Nanobody substitutions against a DUF3572 protein

The target is a DUF3572 domain-containing protein from Rhodobacterales.

Target sequence: MLQEEAEIVALNALTWLASEGLLDAFQGATGADRSQIAAAAGQPEFLGAVLDFVLMRDDWVQGVCDAQDLPYEGLLRARAALPGGDLPHWT

Starting nanobody, numbered sequentially: QLQLVESGGGLVQAGGSLRLSCTASGSTSAMGWFRQGPGKEREFVAYIYSARDSTYYADSVKGRFTISRDNAKNTLYLQMNSLKSEDTAVYYCAAKTLRGVSTEKVWGKGTRVTVSS

Predicted complex (target, then binder):
Amino acid sequence: MLQEEAEIVALNALTWLASEGLLDAFQGATGADRSQIAAAAGQPEFLGAVLDFVLMRDDWVQGVCDAQDLPYEGLLRARAALPGGDLPHWT
Amino acid sequence: QLQLVESGGGLVQAGGSLRLSCTASGSTSAMGWFRQGPGKEREFVAYIYSARDSTYYADSVKGRFTISRDNAKNTLYLQMNSLKSEDTAVYYCAAKTLRGVSTEKVWGKGTRVTVSS
């Protein structure tokens, strides 16, 4: 998966979080406020963090994948294509 | 600040088994085990995502090691079977957590495993 494709997956995931009323939970988990989120939305490092947040819960993964017609493995490939994503190499 | 506390290391004979534990003080997107053998660089062993319990293993441990987690206890496990002398290392728990608008990697202090012949 190209990084540009993964960025779209992550942006759609962020939109899904907003539509489900989960931005408050995201802010609580990160300590980021709405202005920081808006400023960071174009940055691949932040988009990786959005997918990491989704990956914390099965129901969030299910919702994001269903909304995008994306298999779970596709979500993982998107995470790996963004900065800090490939776990074997992050040491 | 997320903290990781490992336990379960020790001395074991080749062919034996050992189970490592790592307790996290907060939420993680993923947790894993890395190890550093004598005179070697730290290397990946196994990893698990918090969602769906998706697991990944280094080729050298596939079929012998099993990673798992108990979400209710925030605890990661590594069941190590059919241990070999090559498995001798300090085993580090690692996790990904969120800080600000980015991901943070956190490491435990490690637990020593020695496999005797």

The structures here are computed rather than measured, so every effect on binding is a prediction.

In step 1, the binder is altered by S29Y+R52E, and its predicted grip loosens greatly. Binder S29 originally rests against target D52 and M56, while binder R52 hydrogen bonds to target D58 and Q62. The variant cannot be placed reliably. Tyrosine may be too bulky, or glutamate may be repelled by D58.

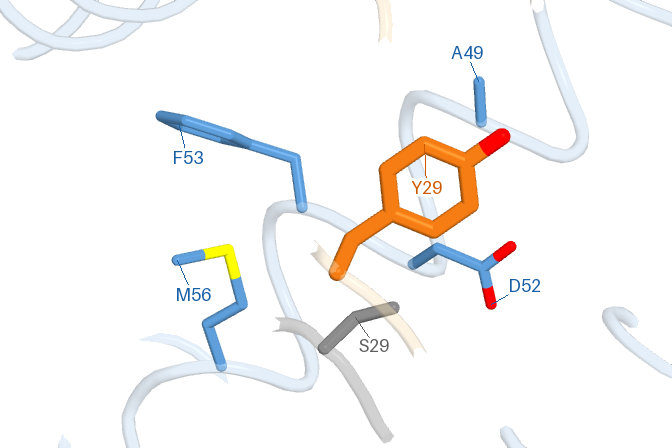
S29Y, with the old side chain gray, the new one orange, and target A49, D52, F53 and M56 blue. These views use one predicted model apiece and draw its polar contacts as dashes; the text follows the consensus of the predictions, so the two can differ.

In step 2, Y47V+T103K makes predicted binding much weaker. The binder's Y47 lies against target L87 and W90, and its T103 hydrogen bonds to target D52. No trustworthy complex emerges, but valine plausibly falls short of that loop, and lysine would bring positive charge near target R79.

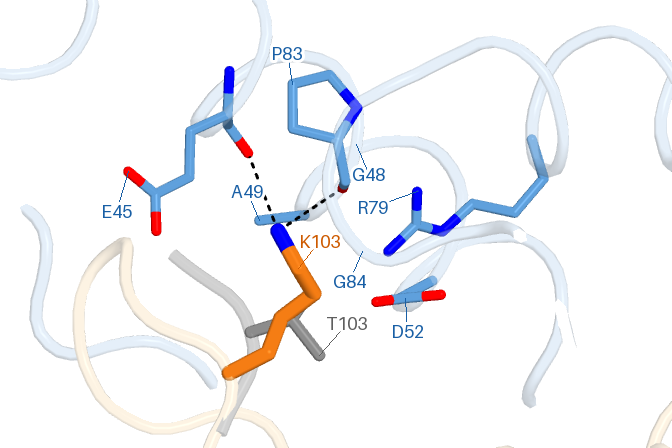
T103K near target D52, R79, P83 and G84.

For step 3, the computed binding call on A51D is a large loss. Binder A51 nestles against target L55 and R57, its backbone hydrogen bonding to target L55 and Y72. The new geometry is uncertain, but a snug, partly nonpolar site would be a costly place to bury a carboxylate.

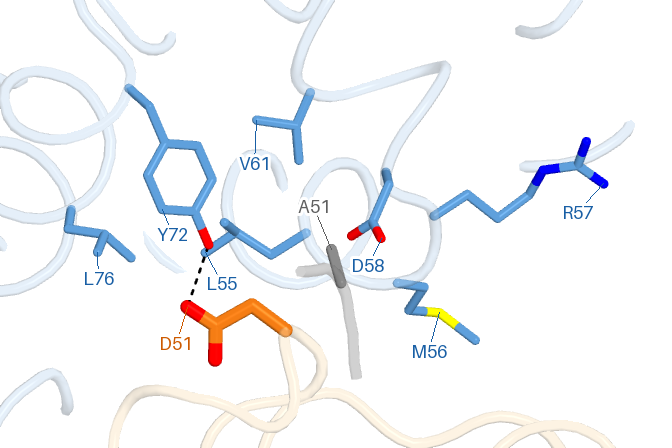
A51D among target L55, R57, D58 and Y72.

In step 4, the predicted effect of Y49E+S54V is neutral, so the starting design remains the baseline. Binder position 49 trades packing against target L55, L76 and L87 for a hydrogen bond to target Y72. Binder V54 still touches Y72 but lacks serine's bond to it. The changes may offset each other.

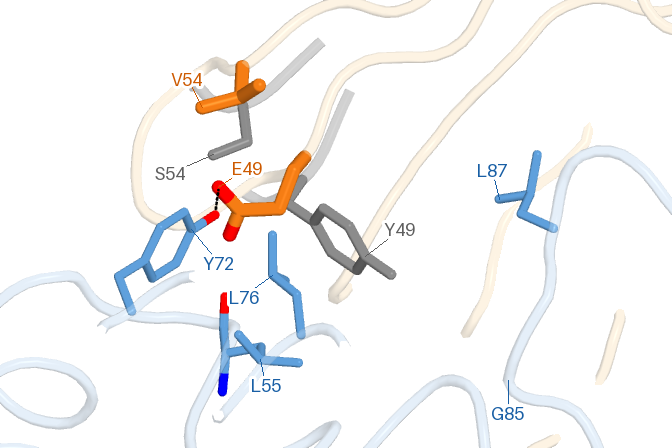
Y49E+S54V with target L55, Y72, L76 and L87.

A note on step 5, A95F: it leaves predicted affinity about as it is and is not kept. Either side chain only grazes target W90. Contacts shift elsewhere, with binder S29 gaining a hydrogen bond to target D52 and binder K96 losing one to target G84.

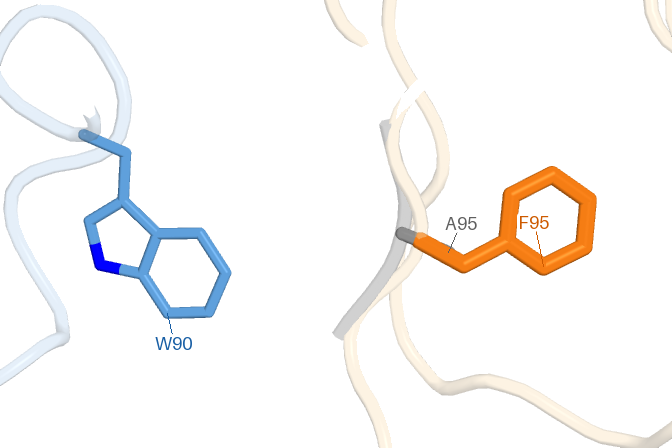
A95F beside target W90.

Step 6 flags R52G as probably tighter than the baseline in the model, and it is carried forward. Glycine gives up arginine's contacts with target Q62 and Y72 but keeps the backbone hydrogen bond to target D58. Binder S29 and T103 gain hydrogen bonds to target D52 and R79, respectively. Glycine's flexibility may let the binder settle more comfortably.

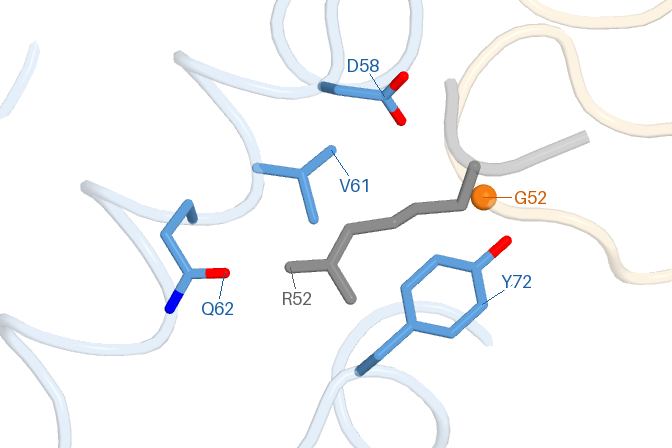
R52G with target D58, V61, Q62 and Y72.

Step 7 alters the binder by G100N+T103N, and its modeled grip becomes far looser. Binder N100 retains the backbone bond to target T30. Binder N103 still bonds to target R79 and reaches target P83 and G84, but lets go of target D52, to which binder S29 also loses its hydrogen bond. Leaving that carboxylate short of partners may be the cost, though neither substitution is tested alone.

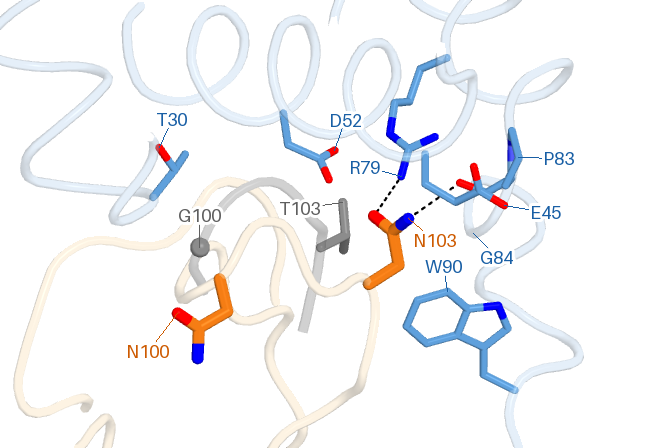
G100N+T103N with target T30, D52, R79, P83 and G84.

In step 8, T28Y+G100T makes expected binding much weaker. In the baseline, binder T28 only brushes target M56, while binder G100 bonds backbone to backbone with target T30. The variant has no dependable bound arrangement. Branched threonine might hinder that close approach, but the tyrosine could also be responsible.

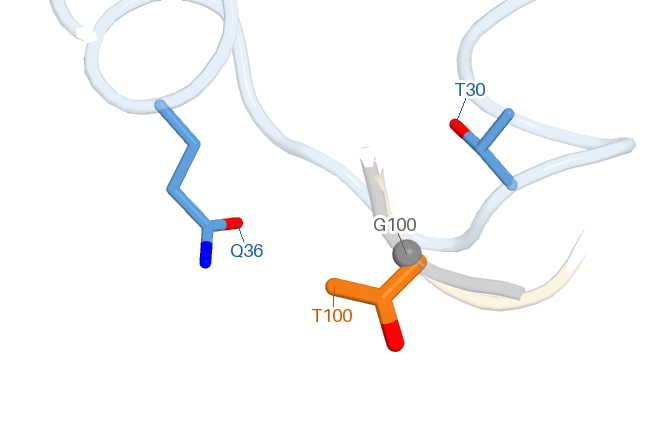
G100T near target T30 and Q36.

For step 9, the computed call on V101T+S102I is no change, and the pair is set aside. Binder T101, similar in shape to valine, keeps target A40 and F46 but loses target Q36. Binder position 102 hardly reaches the target as either serine or isoleucine, which may explain its tolerance.

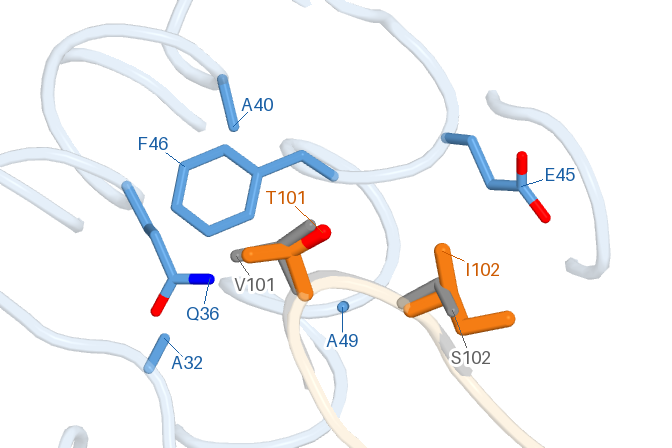
V101T+S102I with target Q36, A40, E45, F46 and A49.

In step 10, the predicted effect of G52L is detrimental. Leucine keeps the backbone bond to target D58 and adds packing against target V61, Y72 and L76. However, binder A51 loses target V61, binder S27 loses target M56, and binder S29 loses its bond to target D52. Filling this space appears to unsettle other contacts, so glycine stays.

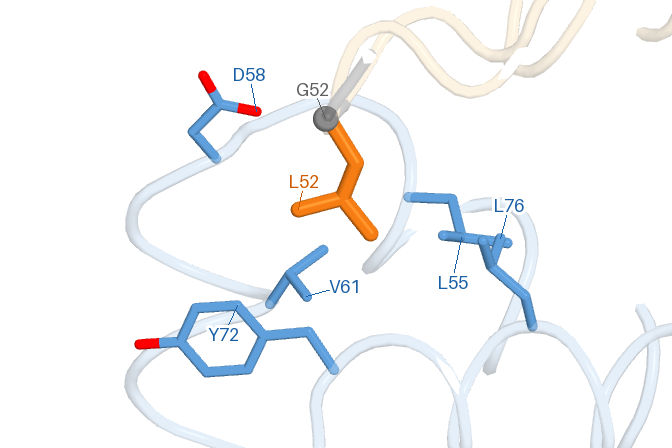
G52L with target D58, V61, Y72 and L76.

A note on step 11, A94M+G100Q: it sharply weakens predicted affinity. Binder A94 sits against target W90, and binder G100 against the backbone of target T30. Longer side chains could crowd either spot, but without a reliable structure that remains a guess.

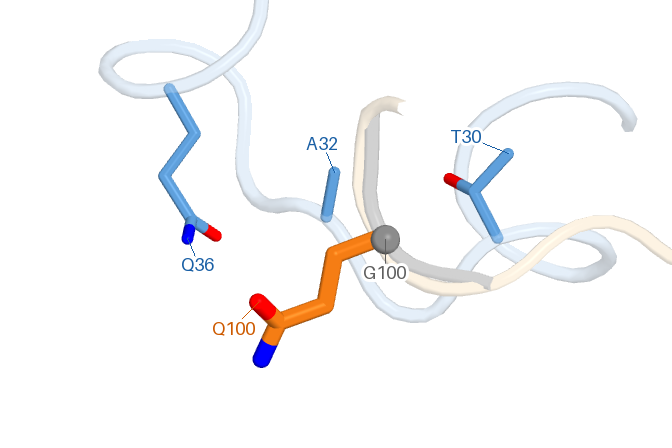
G100Q near target T30, A32 and Q36.

Step 12 flags K105D as probably tighter in the model, and it joins R52G in the baseline. Lysine leans on target W90, whereas aspartate touches target P88 and hydrogen bonds to the backbone of target H89. A short acidic side chain may suit this loop better. The predicted gain comes even though binder K96 loses its salt bridge with target D52.

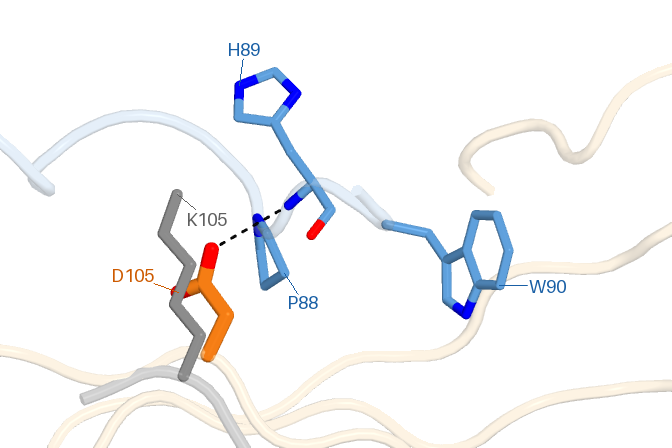
K105D with target P88, H89 and W90.

Step 13 alters the binder by L98I+T103S, tightening its predicted grip, and both substitutions are carried forward. Isoleucine keeps leucine's contacts with target A49, F53 and M56 and adds target T30. Serine preserves threonine's hydrogen bonds to target D52 and R79 with less bulk. Either could supply the benefit, which comes despite binder K96 now lying near the like-charged R79.

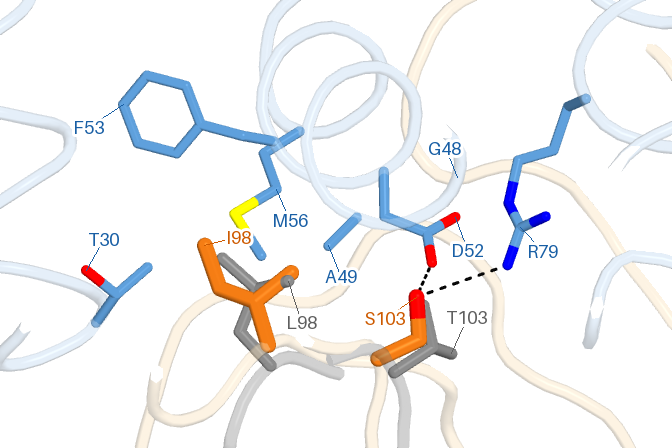
L98I+T103S with target T30, D52, F53, M56 and R79.

In step 14, S103Y makes predicted binding far weaker. The binder's serine bridges target D52 and R79, and with tyrosine no convincing complex forms. Both carry a hydroxyl, but tyrosine holds it beyond a large ring that probably cannot fit here.

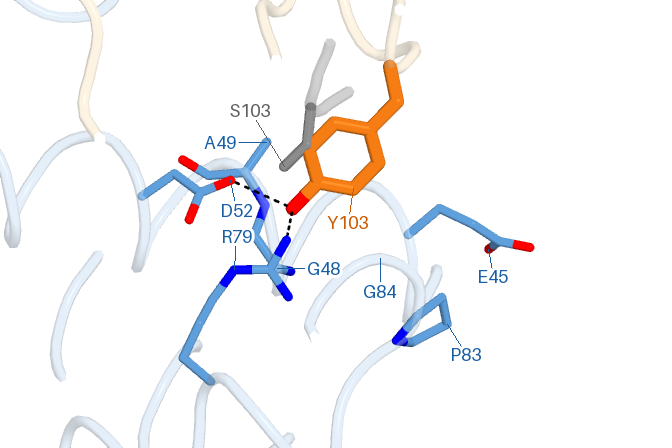
S103Y among target G48, A49, D52 and R79.

For step 15, the computed call on D105E is no change, so aspartate stays. In the current baseline, binder D105 both hydrogen bonds to and rests against target W90. Glutamate keeps only the packing, suggesting that negative charge, or simply the absence of lysine, matters more than that particular bond.

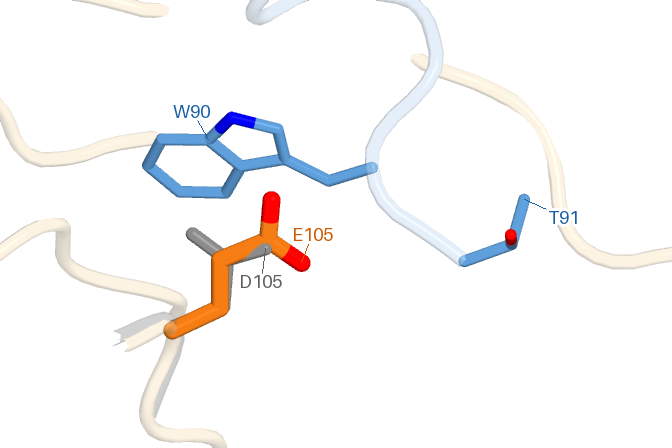
D105E with target W90 and T91.

In step 16, the predicted effect of A95F is detrimental, and it is not kept. Both side chains again only skim target W90, and binder I98 gains a contact with target D52, so the contacts do not explain the loss. The same substitution is neutral in step 5, a reminder that an effect can depend on the surrounding sequence.

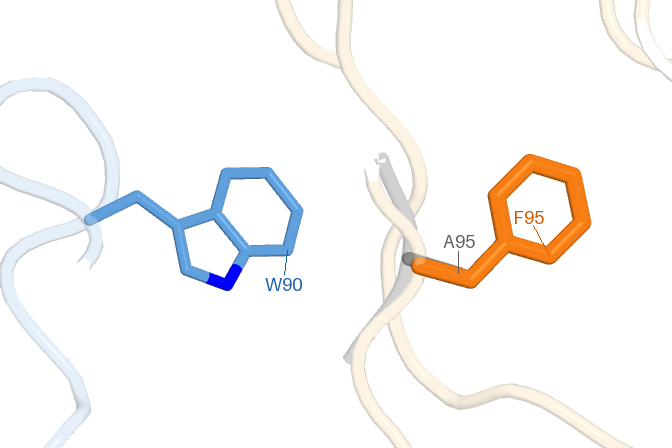
A95F beside target W90.

The best design is the one from step 13, carrying R52G+L98I+T103S+K105D, and it is predicted to bind far better than the start, with a confidently modeled interface.

Final sequence: QLQLVESGGGLVQAGGSLRLSCTASGSTSAMGWFRQGPGKEREFVAYIYSAGDSTYYADSVKGRFTISRDNAKNTLYLQMNSLKSEDTAVYYCAAKTIRGVSSEDVWGKGTRVTVSS

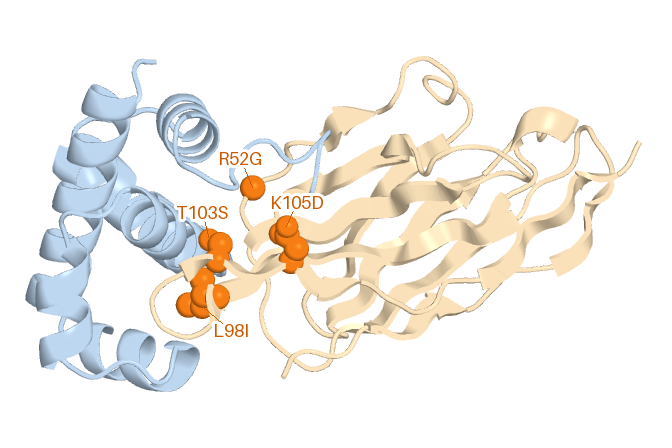
The final complex, with the target pale blue, the binder pale orange and the side chains that differ from the start as orange spheres.

For this target, the predictions favor close backbone contacts supported by nonpolar packing. Binder A51 and G52 present their backbones to target L55, Y72 and D58, and do best as small residues. Binder G100 meets target T30 in the same way. Aliphatic binder I98 covers target A49, F53 and M56, while a valine-sized residue at binder 101 meets target A40 and F46. The binder's aromatic F34, F44, Y47 and W107 line the target loop from L87 to T91.

Among polar positions, the predictions favor a small hydroxyl side chain at binder 103, between target D52 and R79, with binder S29 also bonding to D52. They prefer an acidic residue to lysine at binder 105, near target W90.

On the binder, they argue against aspartate at 51, arginine or leucine at 52, tyrosine at 103 and phenylalanine at 95. Keeping G100 is also prudent, since every variant replacing it fares far worse, although always alongside another substitution.